# Substitutions in an antibody Fv against an autophagy-related protein

The target is an autophagy-related protein from a viral metagenome.

Target sequence: MFSRSKSSKSSSASMTKEFKERVPLEERKQQSKNILTKYPTSVPIYIDSSSMSKVIDKPKFVIPDGFTIGQLMISIRMRMKMNPATALFIFIDNHLIPVTKVISSMYESHKDEDGFMYICCSEENTFG

Starting Fv, with heavy (HC) and light (LC) chains each numbered sequentially: VH: QVQLKQSDAELVKPGASVKISCKASGYTLTSRGIHWVKQKPEQGLDWIGYIIPKFDIIKYNEKFKDKVTLTADKSSSTASMHLNSLTSEDSAVYFCKRYIDVIDYWGQGTTLTVSS VL: DILMTQSHKFMSTSVGDRVSITCKASQDINVYLAWYQQKPGRSPKVLIYSATNRHTGVPDRFTGSGSGTDFTLTISNVQSEDLTDYFCQQTHVYPVTFGVGTKLELK

All structures and binding outcomes here are computed predictions, not measurements.

## Trial 1: HC V102T

At first pass, HC V102T seems to hurt predicted binding badly. In the starting design, this CDR-H3 valine rests against target D65. With threonine, the complex has no reliably modelled arrangement. The two side chains are nearly the same size, so the likely problem is swapping a methyl for a hydroxyl, which is costly to bury without a partner. The starting design remains the current lead.

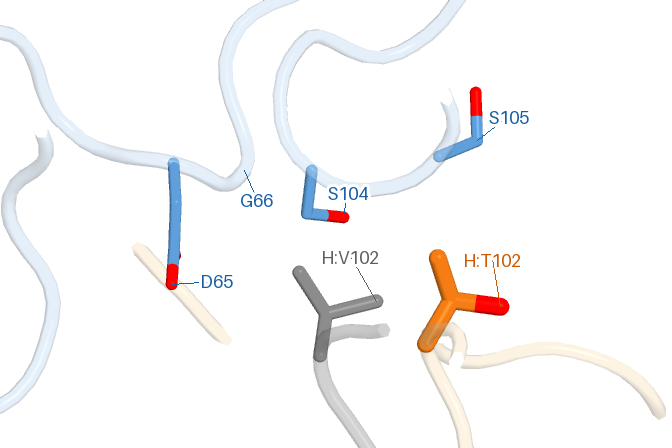
HC V102T laid onto the earlier design's pose, with the old side chain gray, the new one orange, and target D65, G66, S104 and S105 blue. Dashes in these pictures mark polar contacts in a single prediction; only those that persist from model to model count as bonds in the text.

## Trial 2: HC R32K

With HC R32K, the binder is predicted to bind far less avidly. The CDR-H1 arginine hydrogen-bonds to the backbone of target L36, Y39, P40 and S42 and forms a salt bridge with target D65. The lysine variant cannot be placed with confidence. Lysine keeps the charge but lacks arginine's flat spread of hydrogen-bond donors, which suggests that charge alone is not enough. Arginine stays.

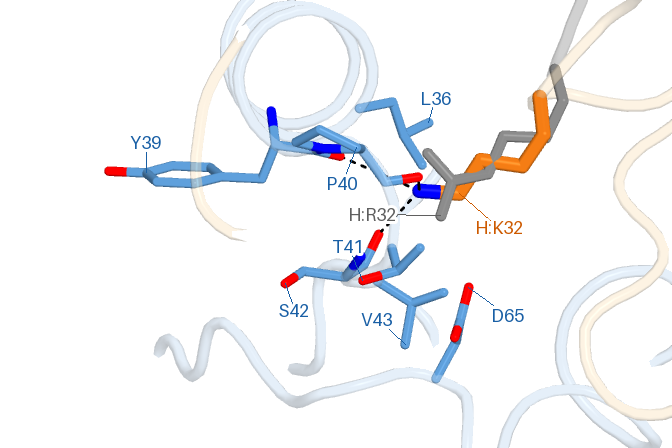
HC R32K with target L36, Y39, P40, T41, S42, V43 and D65.

## Trial 3: HC K54D + HC F55D

For the modelled complex, HC K54D + HC F55D is an affinity-reducing change. In CDR-H2, HC K54 sits near the like-charged target K111, while HC F55 lies against target helix residues K33, L36 and T37. The variant gives no trustworthy pose. Losing the aromatic ring may outweigh any relief of charge repulsion, but the substitutions cannot be judged separately, and neither is kept.

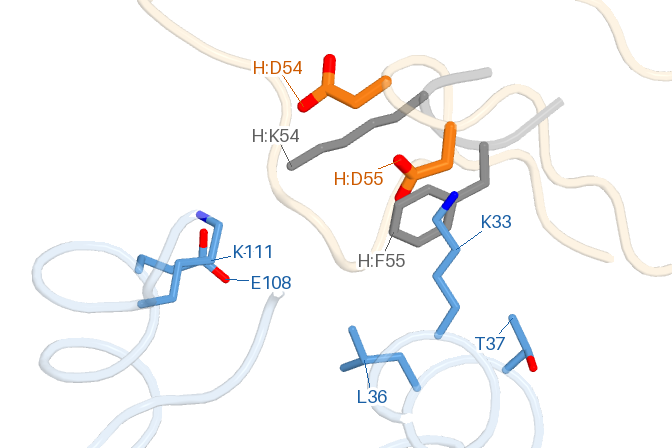
HC K54D + HC F55D with target K33, L36, T37, E108 and K111.

## Trial 4: HC Y50W

What HC Y50W does, basically, is sharply reduce predicted binding. This CDR-H2 tyrosine hydrogen-bonds to the backbone of target T37, and with tryptophan no convincing complex emerges. The indole is bulkier and carries its donor in a different place, so it probably cannot reproduce that bond. The current lead is unchanged.

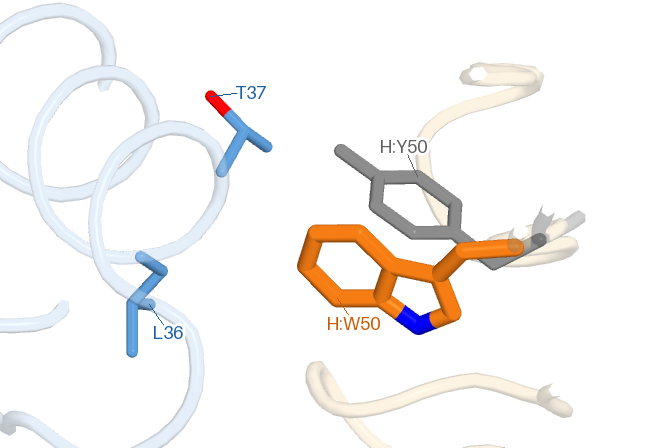
HC Y50W with target L36 and T37.

## Trial 5: HC S31H

Following HC S31H, the binder is predicted to bind more strongly. The CDR-H1 serine touches target L36 and hydrogen-bonds to target E108 through both side chain and backbone. Histidine drops those bonds in this model, keeps L36 and reaches target Y107. Its ring plausibly gains more by covering these helix residues than the serine's polar contacts are worth. This variant becomes the current lead.

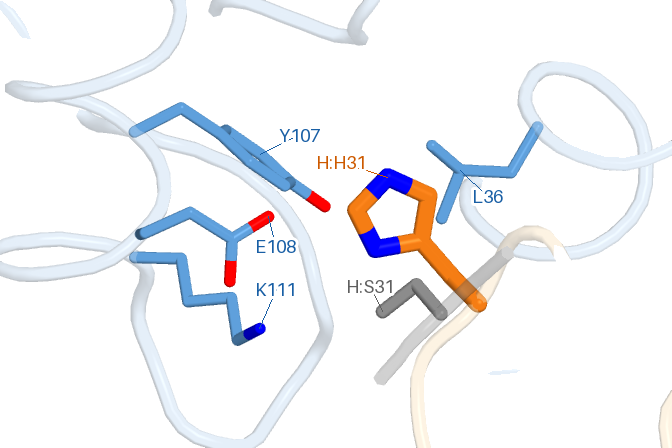
HC S31H with target L36, Y107, E108 and K111.

## Trial 6: HC V102R

A quick look at HC V102R shows a severe loss in predicted binding. Valine sits against target D65, so arginine might seem a natural salt-bridge partner. Instead the Fv docks differently, with the arginine hydrogen-bonding to the backbone of target S53. Together with the threonine result, this suggests a position suited to a compact, nonpolar side chain. Valine stays.

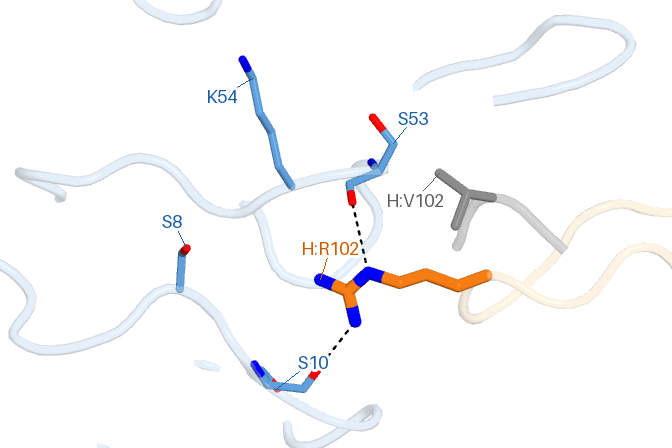
HC V102R, with the old binder laid onto the new pose, beside target S8, S10, S53 and K54.

## Trial 7: HC H31M + HC Y50H

With HC H31M + HC Y50H, the binder is expected to bind much less avidly. Methionine keeps target Y107 but trades target L36 for E108 and K111. HC H50 loses the tyrosine's bond to the target T37 backbone and only grazes target P40.

Nearby, HC R32 loses its bond to the target L36 backbone, and HC F55 leaves target K33 and T37. New contacts from HC F55 and HC I57 to target L36, and from HC V102 to target G66, evidently do not compensate. Histidine may be too short to replace tyrosine, though methionine could share the blame. Both substitutions are dropped.

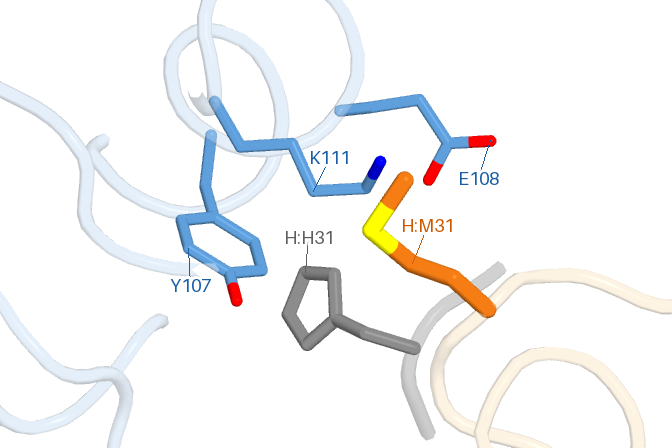
HC H31M, with the old binder laid onto the new pose, beside target Y107, E108 and K111.

## Trial 8: LC H92L

In the predicted complex, LC H92L is an affinity-reducing change. Histidine and leucine at this CDR-L3 position both make only glancing contact with target Y39 and P40. Elsewhere, HC H31 even gains a hydrogen bond to target E108, and HC R32 gains contact with target T41. The contacts do not explain the loss. The current lead keeps LC H92.

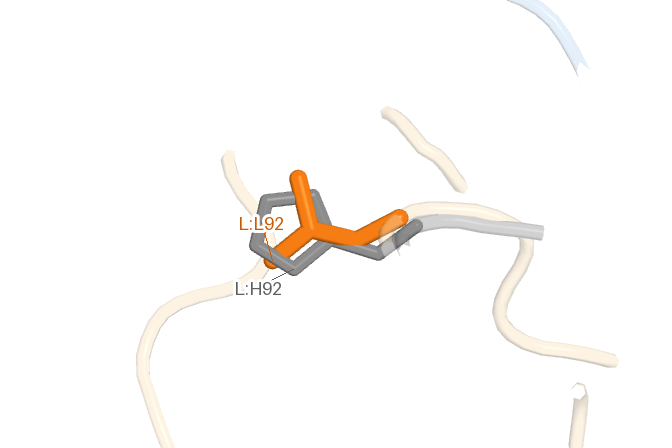
LC H92L, with no target residue close enough to be drawn.

## Trial 9: HC D101Q

The basic effect of HC D101Q is to reduce computed binding. The CDR-H3 aspartate hydrogen-bonds to target S104 and the backbone of target S105, and also nestles against S105. Glutamine touches target S104 and E108 without those bonds, and LC T91 loses its backbone hydrogen bond to target T41. The longer side chain probably overshoots the serines, although the charge changes too. The substitution is not kept.

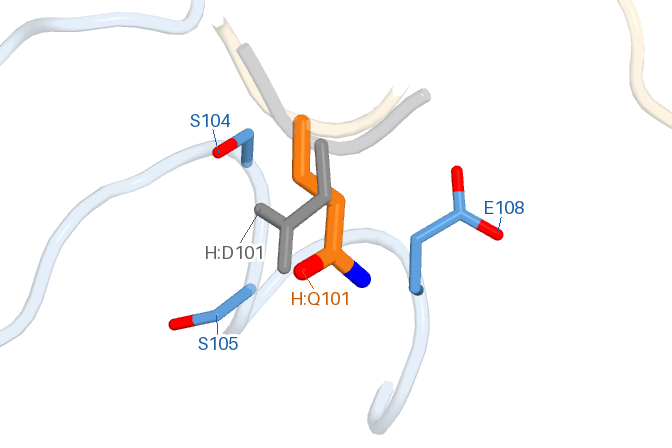
HC D101Q with target S104, S105 and E108.

## Trial 10: HC R32Q

Following HC R32Q, the binder is expected to bind far more weakly. Arginine's bonds to the target backbone around P40 and its salt bridge to target D65 give way to an uncertain docking. Glutamine can donate hydrogen bonds, but it is shorter and neutral. Since lysine also fares badly, the site seems to need arginine's particular reach and geometry, and the current lead retains it.

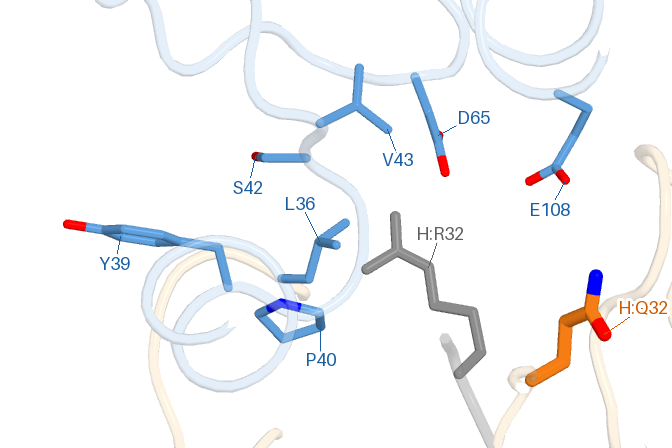
HC R32Q laid onto the earlier design's pose, with target L36, Y39, P40, S42, V43, D65 and E108.

## Trial 11: HC D101G

The short answer on HC D101G is that it seems to hurt predicted binding a great deal. Glycine gives up the hydrogen bonds to target S104 and S105 and merely brushes target D65 and S104. The pose shifts, and both HC Y99 and HC V102 lose their hold on target D65. The side chain at HC 101 may therefore help position the rest of CDR-H3, and glycine's flexibility could add to the damage. The current lead stands.

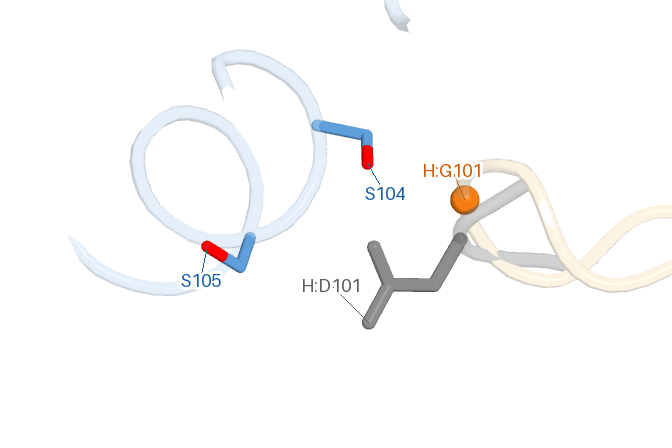
HC D101G with target S104 and S105.

## Trial 12: HC I57V

With HC I57V, the binder is predicted to bind more avidly. The CDR-H2 isoleucine leans on target K33, whereas valine, one carbon smaller, meets target T37. HC H31 gains a hydrogen bond to target E108, HC R32 gains contact with target T41, and HC F55 picks up target L36. The trim may let the heavy-chain loops settle more closely against the target. The current lead now carries HC S31H + HC I57V.

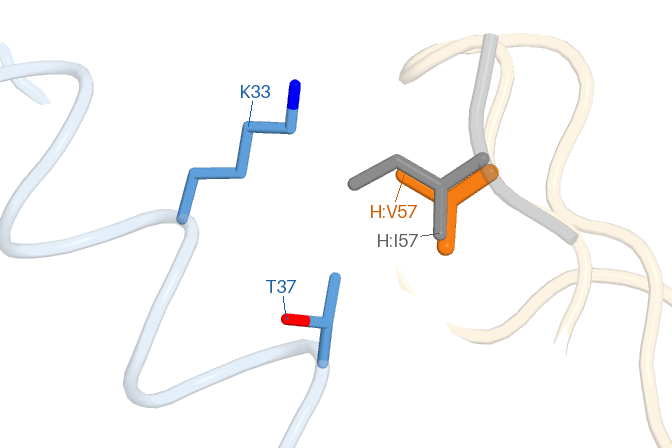
HC I57V with target K33 and T37.

## Trial 13: LC Y94P

For the modelled complex, LC Y94P is a strongly affinity-reducing change. This CDR-L3 tyrosine covers target K38, Y39 and P40, where a helix runs into a loop. With proline, the Fv adopts another pose in which that position meets target A85. Losing the broad ring probably removes an anchor, and proline may also reshape CDR-L3. Tyrosine stays.

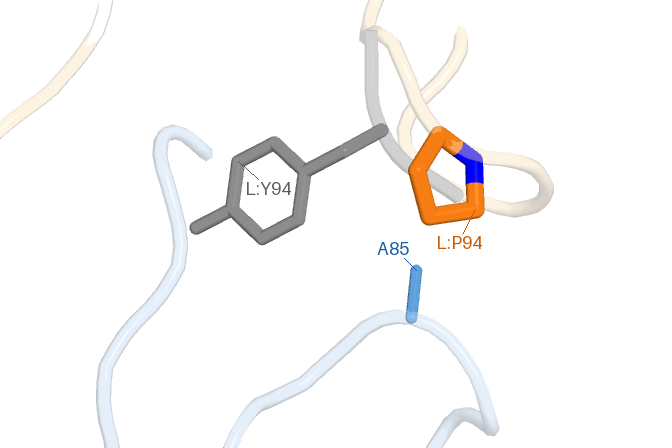
LC Y94P, with the old binder laid onto the new pose, beside target A85.

## Trial 14: HC D101N + LC Y32K

What HC D101N + LC Y32K does, basically, is boost predicted binding. Asparagine keeps the hydrogen bond to target S104 but lets go of S105. In CDR-L1, lysine keeps the tyrosine's contact with target P64 but not its hydrogen bond to target S42. HC R32 gains a bond to the target T41 backbone and loses its salt bridge to target D65, while LC T91 loses a hydrogen bond to target T41.

These changes are mostly losses, so they do not readily explain the gain, and neither substitution can be credited alone. Still, asparagine matches aspartate's length, unlike glutamine or glycine, hinting that reach matters more than charge at HC 101. Both substitutions join the current lead.

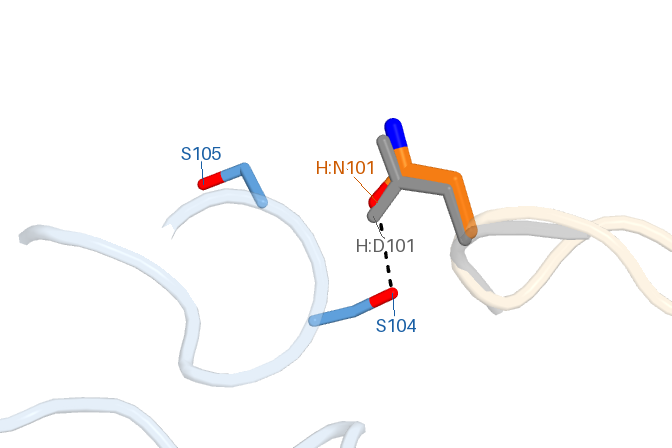
HC D101N with target S104 and S105.

## Trial 15: HC L29S + LC Y94P

Following HC L29S + LC Y94P, modelled binding is much weaker. HC 29 in CDR-H1 makes no consistent target contact as either residue. LC P94 retains target P40 but loses K38 and Y39. HC R32 loses bonds to the backbone of target L36, Y39 and T41 while regaining the P40 backbone bond and the D65 salt bridge, and LC V31 picks up target P64.

Proline is the likelier culprit, given its effect alone in trial 13, though removing the leucine could also loosen CDR-H1 from within. Neither is carried forward.

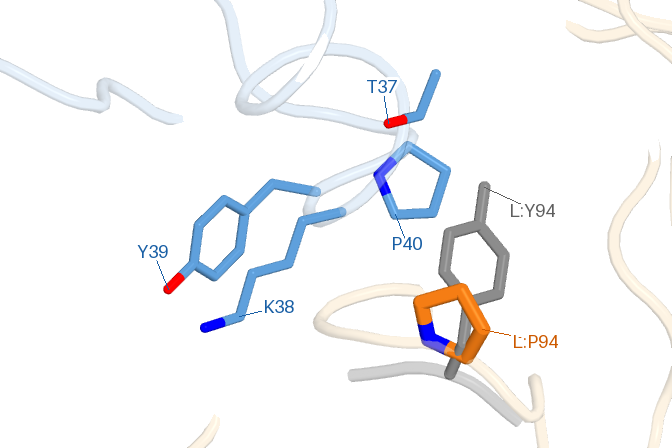
LC Y94P with target T37, K38, Y39 and P40.

## The resulting design

The best design is the one from trial 14, carrying HC S31H + HC I57V + HC D101N + LC Y32K. It is predicted to bind far better than the starting Fv, with a confidently modelled interface.

Final sequence: VH: QVQLKQSDAELVKPGASVKISCKASGYTLTHRGIHWVKQKPEQGLDWIGYIIPKFDVIKYNEKFKDKVTLTADKSSSTASMHLNSLTSEDSAVYFCKRYINVIDYWGQGTTLTVSS VL: DILMTQSHKFMSTSVGDRVSITCKASQDINVKLAWYQQKPGRSPKVLIYSATNRHTGVPDRFTGSGSGTDFTLTISNVQSEDLTDYFCQQTHVYPVTFGVGTKLELK

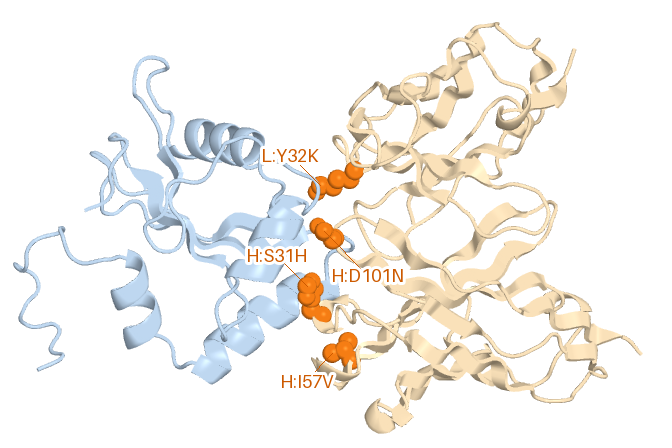
The whole final complex, with the target pale blue, the binder pale orange, and side chains that differ from the start as orange spheres.

## What this target wants from a binder

The predictions favor a binder that grips the target from K33 to S42, with support around target D65 and S104. Arginine at HC 32 appears central, probably for its hydrogen bonds to the target backbone, since the best design does without its salt bridge. Around it, the models favor tyrosine at HC 50 to reach the target T37 backbone, tyrosine at LC 94 to cover target K38 to P40, and compact, nonpolar valine at HC 102 against target D65. HC F55 and HC Y99 add aromatic contacts, though neither is tested alone.

Predicted gains come from modest adjustments: histidine at HC 31 against target L36 and Y107, and the smaller valine at HC 57 against target T37. HC 101 seems to suit a short hydrogen-bonding side chain facing target S104, with asparagine's benefit seen only alongside lysine at LC 32.

The predictions argue against lysine or glutamine at HC 32, polar or long residues at HC 102, glycine or glutamine at HC 101, and tryptophan at HC 50. They also disfavor paired aspartates at HC 54 and 55, proline at LC 94 and, for unclear reasons, leucine at LC 92. Overall, they favor matching shape and hydrogen-bond geometry over simply pairing charges.